Thioredoxin is a small redox protein that reduces disulfide bonds in other proteins. The target here came from Psittacicella, and the binding site spanned the loop at its active site and a neighboring stretch of loops and helix.

Target sequence: MSNFVHELKDAEFNEKVTNKDANLGLVLVDFWAHWCGPCLQLAPFVEEVAEKLQGKVTVYKYEVFPEENQEARVLHGVRNIPTILLFKDGVLVDRRVGCLESNNVEELLTFVEKHL

The starting design, a 94-residue minibinder: DEEEKKSYLDDRIREFEEMIRKYEELLEEVDEDDEEYESFDDMVDLLEMPIDSLKSLRRSPPSFDKVKEIVRKMEKDLDSLVERFLRRLRRRRR

A model of the two together, with the target as the first chain:
Amino acid sequence: MSNFVHELKDAEFNEKVTNKDANLGLVLVDFWAHWCGPCLQLAPFVEEVAEKLQGKVTVYKYEVFPEENQEARVLHGVRNIPTILLFKDGVLVDRRVGCLESNNVEELLTFVEKHL
Amino acid sequence: DEEEKKSYLDDRIREFEEMIRKYEELLEEVDEDDEEYESFDDMVDLLEMPIDSLKSLRRSPPSFDKVKEIVRKMEKDLDSLVERFLRRLRRRRR
């Protein structure tokens, strides 16, 4: 288990991501599946962003097929994987679908940093 | 061996595409005004994700053992989703 990217389940989603009264700051959620090649290619970049921006963004991964993990995906319109959602103080502020174009962490860093 | 891997993947893709068409047909029987229509439509979209992954895998397949492992994990997720889809469809009242 990474020290920087944490597993997230629907039961925890409000508490950790969308609770506007909890001063959550910037939260990144990576929607993925174990058999999804592009998701696995993206994962090390998400890990690197989580490490580089430690203390500035909280980073989760959300597995999309388990029955207990459907409501947040549906509510936020996640129809493809990988998808990254950014929430700021409980409010969805950005999303990104698919692999990185450049296969380079800078693309993902730029995406996250513009909301800091 | 390479041909066997690709033939295996082509068969899986065909099977999953047939499954999707079946559930798309079932969705056509659900009233678009139904409050759960978008939820069923979303479940059909989830069923399509493995097909994209299989097509990607087919272009550059790893070892046959790894291909089978990936497909097995994929089939487990799909079976669970299909059971959930059918259970909800049968229990609907509106």

The binder's second and third helices lay across two aromatic target residues, Trp35 and Phe65, with salt bridges to the target's Glu67, Arg73 and Arg79 alongside. All structures here were predicted, and the outcomes were computed from them rather than measured. Each step changed the incumbent, the best design up to that point.

## Step 1: Positions 74 and 84

Tyrosine went in place of Met74, which rested on the target's Trp35, and histidine in place of Arg84, which lay against its Glu67 and Gln70. The modelled interface deteriorated sharply. No reliable binding arrangement emerged, leaving the cause unclear.

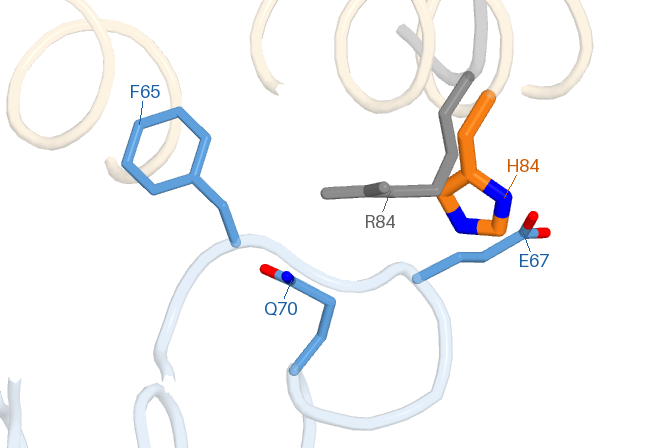
Histidine in place of Arg84 near target Phe65, Glu67 and Gln70, with the old side chain gray, the new one orange and target residues blue. Throughout, dashed lines are the polar contacts of just the one model drawn; only those that persist from model to model count as bonds in the text.

## Step 2: Positions 46, 70, 77 and 81

This step put methionine in place of Leu46, valine in place of Ile70, glutamine in place of Asp77 and phenylalanine in place of Leu81. Between them, the originals touched target Trp35, Phe65 and Arg73, with Asp77 hydrogen-bonding to Trp35. The predicted effect was neutral, and the starting design stayed. Gln77 kept that bond and added one to target Glu63, while the other three made similar or fuller contacts, suggesting that the changes largely preserved each position's role.

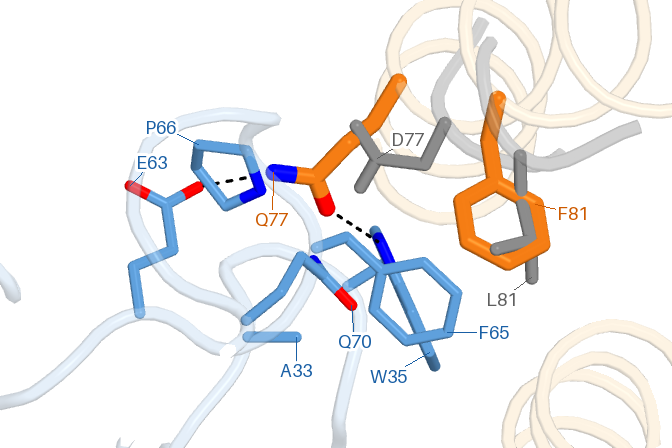
Glutamine in place of Asp77 and phenylalanine in place of Leu81, near target Trp35, Glu63 and Phe65.

## Step 3: Positions 6, 56 and 61

Tyrosine went in place of Lys6, phenylalanine in place of Ser56 and serine in place of Pro61, none of which had consistently touched the target. The modelled interface improved, and all three changes were carried forward. Phe56 covered target Gly37, Pro38 and Gln41, although the binder's Arg87 lost its salt bridge to target Glu67. Aromatic rings sit well against proline and exposed backbone, making Phe56 a plausible contributor, though it was not tested alone.

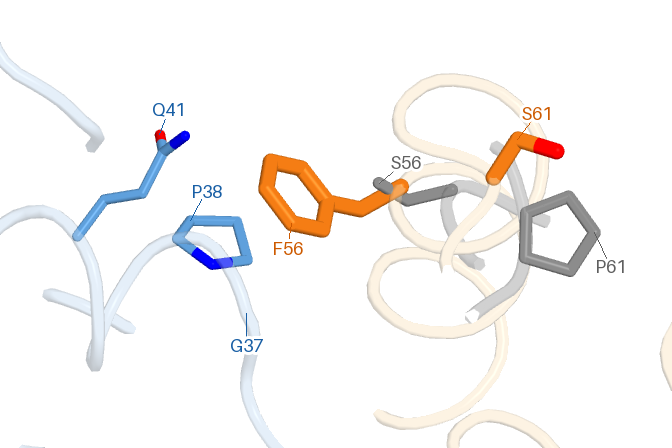
Phenylalanine in place of Ser56 and serine in place of Pro61, with target Gly37, Pro38 and Gln41.

## Step 4: Positions 33 and 85

The binder received glycine in place of Asp33, in a loop, and tyrosine in place of Phe85, on helix 3. Neither original had a lasting target contact. The pair was expected to enhance affinity and joined the incumbent. The new residues made no lasting contact either, so the contacts left this gain unexplained.

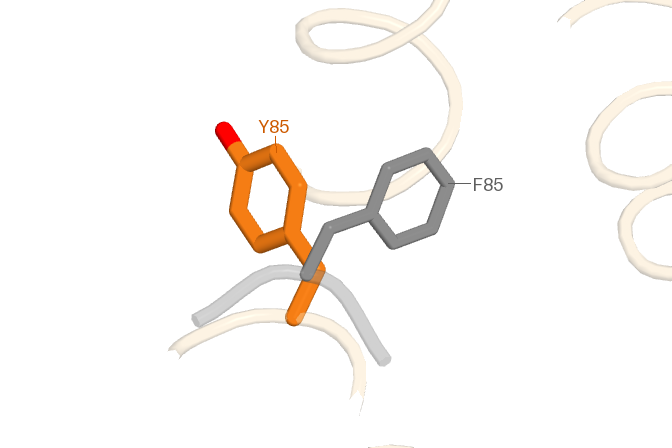
Tyrosine in place of Phe85, with no target residue near enough to draw.

## Step 5: Positions 2, 57 and 84

Next came leucine in place of Glu2, arginine in place of Leu57 and phenylalanine in place of Arg84. Only Arg84 had steadily touched the target, at Glu67. The predicted effect was negative. The binder shifted: Phe84 met target Gln70, Glu71 and Val74, and Met49 slipped off target Phe65 and Arg79. That rearrangement may have mattered more than any one side chain.

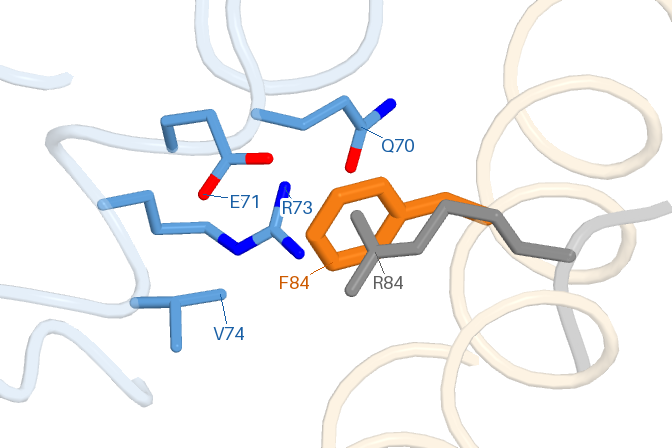
Phenylalanine in place of Arg84 near target Gln70, Glu71 and Val74, with the old binder overlaid on the new pose.

## Step 6: Positions 42, 45, 53 and 56

Helix 2 took proline in place of Asp42, glutamate in place of Asp45, arginine in place of Ser53 and leucine in place of Phe56. The aspartates had paired with target Arg73 and Arg79, Ser53 had touched target Trp35, and Phe56 had covered the patch around target Pro38. The modelled interface deteriorated greatly. Glu45 reached both target arginines, but Leu56 lost hold of the patch. The missing ring probably hurt, and proline may have strained the helix.

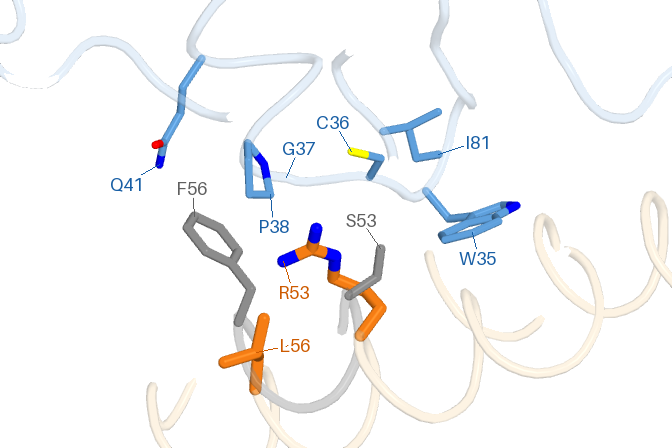
Arginine in place of Ser53 and leucine in place of Phe56, near target Trp35, Gly37 and Pro38.

## Step 7: Positions 56, 74, 77 and 81

Leucine went in place of both Phe56 and Asp77, phenylalanine in place of Met74 and isoleucine in place of Leu81. The originals had engaged the target's Pro38 patch, Trp35 and Phe65. This set was expected to reduce affinity severely. The binder could not be placed with confidence, but one possible reason was that leucine cannot reproduce Asp77's hydrogen bond to the target tryptophan.

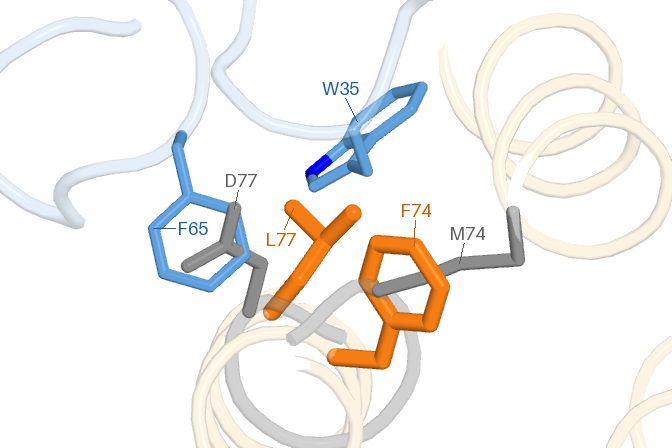
Leucine in place of Asp77 and phenylalanine in place of Met74, near target Trp35 and Phe65.

## Step 8: Positions 49 and 50

This step put phenylalanine in place of Met49, which nestled among target Phe65, Arg79, Asn80 and Ile81, and tryptophan in place of Pro50, which touched target Trp35. The predicted effect was strongly negative. No dependable pose was found, perhaps because two bulky rings could not fit at the center of the interface.

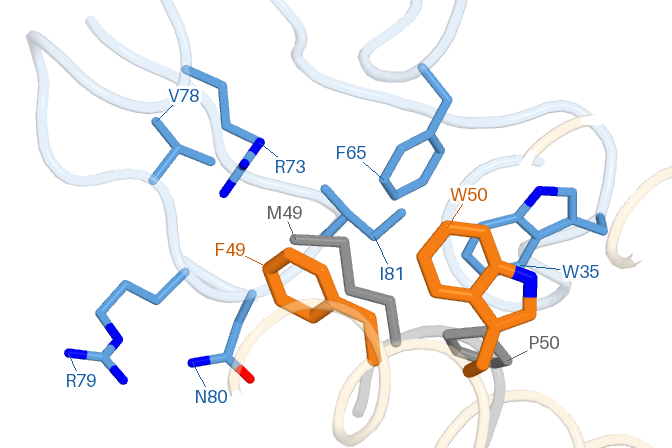
Phenylalanine in place of Met49 and tryptophan in place of Pro50, near target Trp35, Phe65 and Ile81.

## Step 9: Positions 42, 45, 56 and 70

The changes were glutamate in place of Asp42, tyrosine in place of both Asp45 and Phe56, and phenylalanine in place of Ile70. The originals had met the target's Arg73, Arg79, Pro38 patch and Trp35, respectively. The modelled interface deteriorated. Tyr45 still touched target Arg79 but without a salt bridge, and Tyr56 missed target Gln41. These losses may have outweighed new contacts with target Val74 and Leu40.

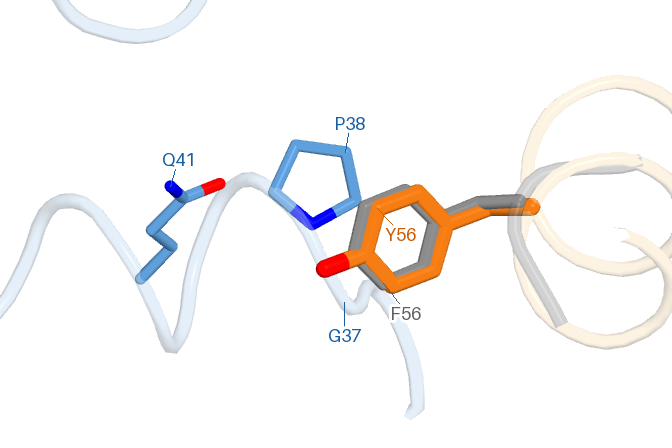
Tyrosine in place of Phe56, beside target Gly37, Pro38 and Gln41.

## Step 10: Positions 45 and 73

Proline went in place of Asp45, the partner of target Arg79, and arginine in place of Lys73, which grazed target Trp35. Predicted affinity was essentially unchanged, and the incumbent stayed. The salt bridges to both target arginines disappeared, while the binder's new arginine hydrogen-bonded to target His34 and paired with target Glu63. Gains and losses may have cancelled.

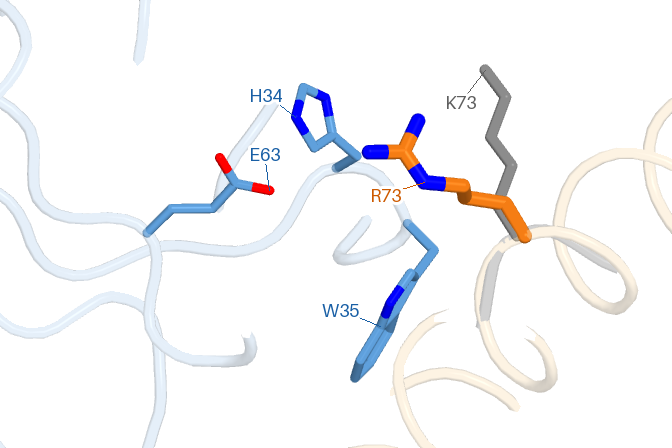
Arginine in place of Lys73, near target His34, Trp35 and Glu63.

## Step 11: Positions 70 and 73

Helix 3 received phenylalanine in place of both Ile70, which leaned on target Trp35, and Lys73, which only brushed it. The modelled interface deteriorated markedly. Both new rings contacted that tryptophan, so the contacts offered no clear explanation.

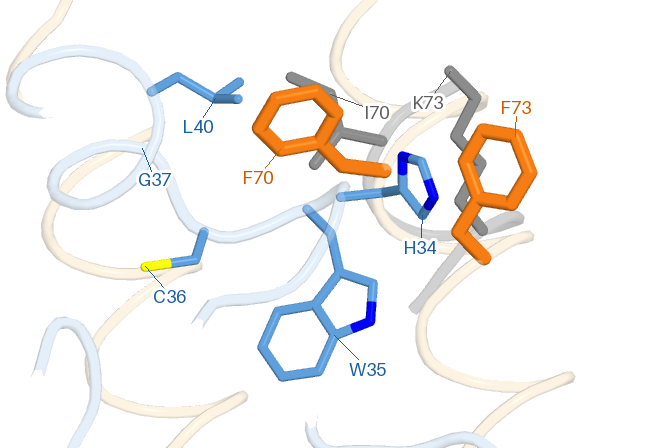
Phenylalanine in place of Ile70 and Lys73, near target His34, Trp35 and Leu40.

## Step 12: Positions 50, 70, 77 and 81

Leucine went in place of both Pro50 and Ile70, serine in place of Asp77 and tryptophan in place of Leu81. Each original had touched target Trp35, Phe65 or both. The combination was expected to reduce affinity. Ser77 kept the hydrogen bond to target Trp35, but it and the binder's Leu78 lost contact with target Phe65, which Trp81 scarcely reached. Poorer coverage of that ring was a likely cause.

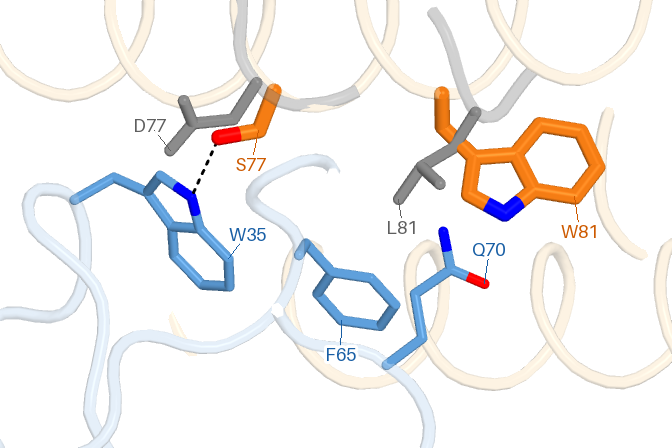
Serine in place of Asp77 and tryptophan in place of Leu81, near target Trp35, Phe65 and Gln70.

## Step 13: Positions 56 and 81

This step put leucine in place of Phe56, on the target's Pro38 patch, and methionine in place of Leu81, on its Phe65. The predicted effect was negative. Met81 preserved its contact, whereas Leu56 reached target Gly37 and Pro38 but not Gln41. The smaller side chain probably covered the patch less well, although methionine could have shared the blame.

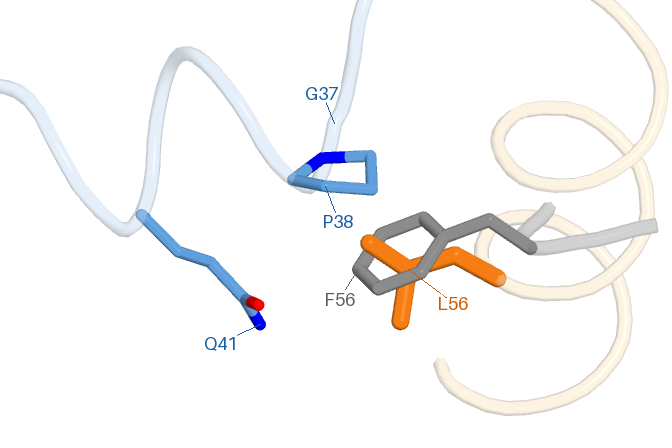
Leucine in place of Phe56, beside target Gly37, Pro38 and Gln41.

## Step 14: Positions 53 and 57

Aspartate went in place of Ser53, which touched target Trp35, and arginine in place of Leu57, which had no regular target partner. The modelled interface improved, giving a new incumbent. Asp53 lay against the target's Trp35 and Cys36 and hydrogen-bonded to its Gly37 backbone, while Arg57 bonded to its Trp35 backbone. Aspartate accepts hydrogen bonds and arginine donates them, so the pair plausibly complemented this exposed stretch of main chain.

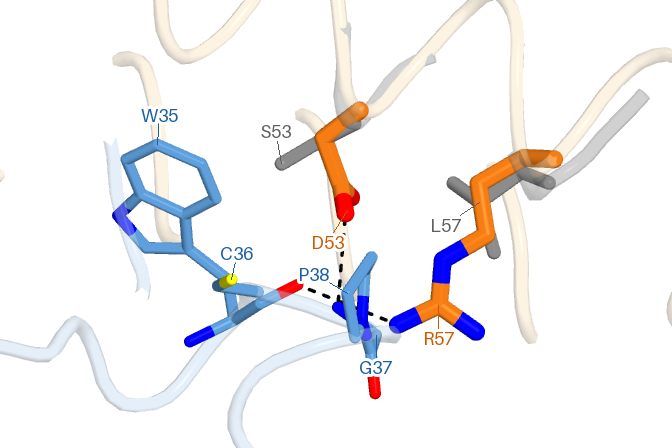
Aspartate in place of Ser53 and arginine in place of Leu57, near target Trp35, Cys36 and Gly37.

## Step 15: Positions 42 and 84

The binder took asparagine in place of Asp42, which formed a salt bridge with target Arg73, and phenylalanine in place of Arg84, which rested on target Glu67. These changes were expected to reduce affinity. Phe84 kept its contact, but the salt bridge became a hydrogen bond. Met49 also lost target Phe65 and Arg79, and Asp53 lost target Cys36, suggesting a looser fit at the center.

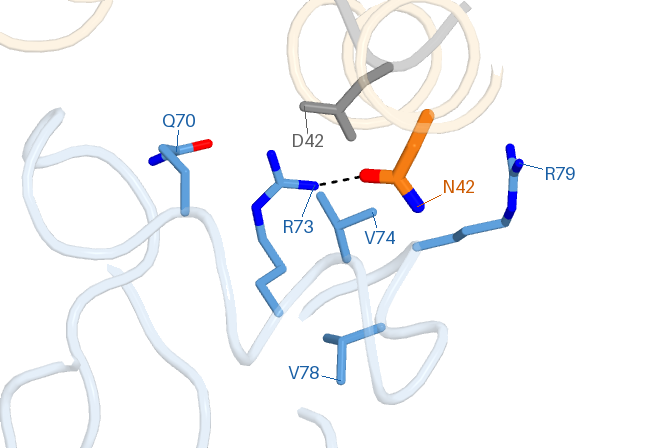
Asparagine in place of Asp42, near target Arg73, Val74 and Arg79.

## Step 16: Positions 41, 42, 50 and 84

Serine went in place of Asp41, asparagine in place of Asp42, alanine in place of Pro50 and phenylalanine in place of Arg84. Asp41 had no stable target contact, and the others met target Arg73, Trp35 and Glu67, respectively. The predicted effect was positive, and all four changes were kept.

Asn42 and Ala50 only skimmed the target, but Phe84 lay across its Glu67 and Gln70. Tyr85 hydrogen-bonded to that glutamine, Arg87 regained its salt bridge to that glutamate, and Asp77 no longer sat near the like charge of target Glu63. Only Ser41 and Ala50 distinguished this design from the previous variant, so one or both may have let the helices settle more favorably.

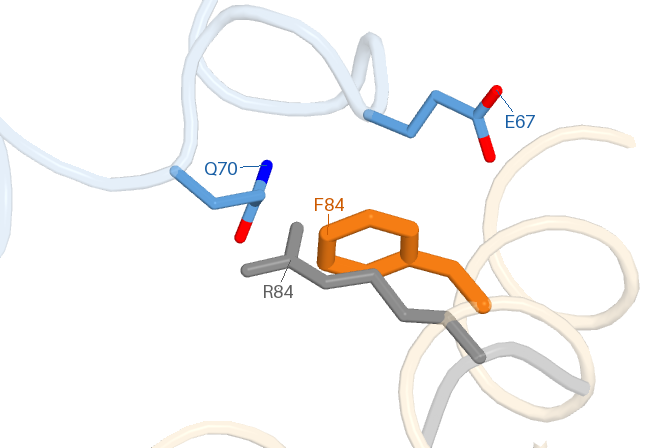
Phenylalanine in place of Arg84, beside target Glu67 and Gln70.

## Step 17: Positions 46 and 84

Next came glutamine in place of Leu46, which contacted target Phe65 and Arg73, and asparagine in place of Phe84, over target Glu67 and Gln70. The modelled interface deteriorated steeply. Both new amides formed hydrogen bonds, but Leu81 and Tyr85 lost contacts with target Gln70, and Arg87 lost its salt bridge. The new bonds probably could not repay the cost of giving up nonpolar packing and pulling polar groups from water.

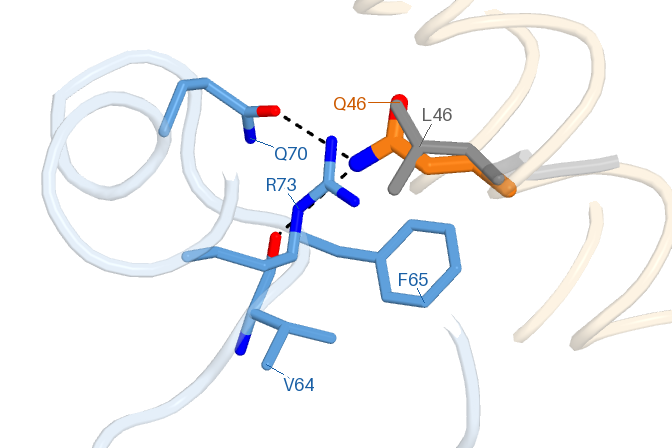
Glutamine in place of Leu46, near target Val64, Phe65, Gln70 and Arg73.

## Step 18: Positions 45, 56, 74 and 84

Glutamate went in place of Asp45, leucine in place of Phe56, and tyrosine in place of both Met74 and Phe84. The originals had touched the target's Arg79, Pro38 patch, Trp35, Glu67 and Gln70. The set was expected to reduce affinity drastically. As in both earlier variants with a ring at binder position 74, no trustworthy pose emerged. Crowding at target Trp35 was a possible cause, though that position was never changed alone.

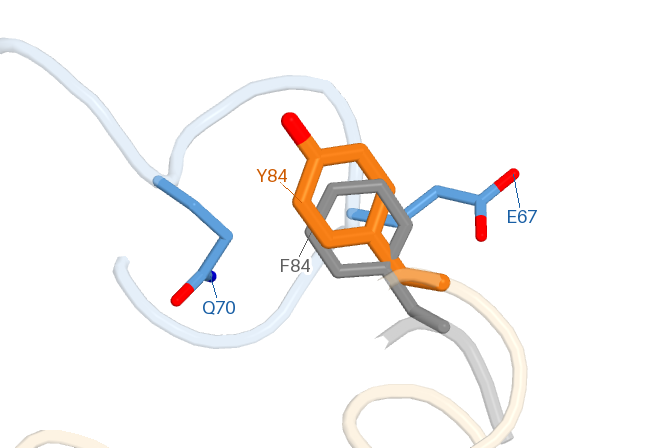
Tyrosine in place of Phe84 near target Glu67 and Gln70, with the variant overlaid on the earlier design's pose.

## What the target wanted

The best design came from step 16 and also carried the changes from steps 3, 4 and 14. Its interface was confidently predicted and greatly improved over the starting model.

Final sequence: DEEEKYSYLDDRIREFEEMIRKYEELLEEVDEGDEEYESFSNMVDLLEMAIDDLKFRRRSSPSFDKVKEIVRKMEKDLDSLVEFYLRRLRRRRR

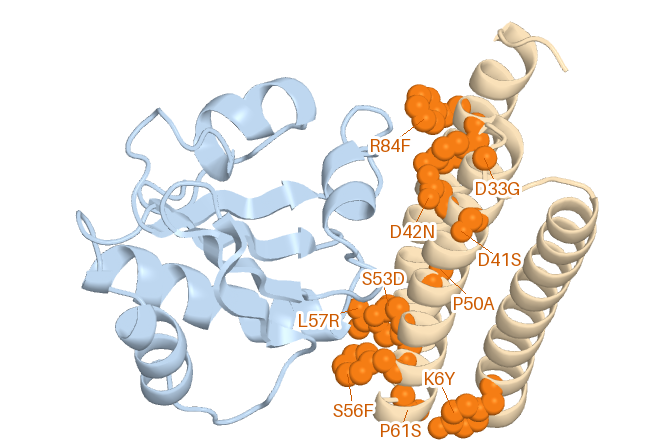
The whole final complex, with the target pale blue, the binder pale orange and side chains that differ from the start as orange spheres.

The predictions favored medium-sized nonpolar side chains around the target's two aromatic residues: binder Leu46, Met49, Leu78 and Leu81 against Phe65, and binder Met74 against Trp35. Between those rings, they favored a hydrogen-bond acceptor at binder position 77 that also reached Phe65, such as aspartate or glutamine.

Near the active site, the preferred binder residues were Phe56, covering target Gly37, Pro38 and Gln41, and the Asp53 and Arg57 pair, bonding to the target backbone. At the edges, the best model paired Asp45 with target Arg79 and Arg87 with target Glu67, and set Phe84 and Tyr85 against target Gln70. Context mattered, since Asn42, Arg57 and Phe84 each appeared in both favored and disfavored designs.

The warnings all came from combined changes, so they remained inferences. The predictions favored keeping extra aromatic rings out of binder positions 49, 50, 70, 73 and 74, avoiding leucine at 56 and 77, and not trading the nonpolar side chains at 46 and 84 for amides.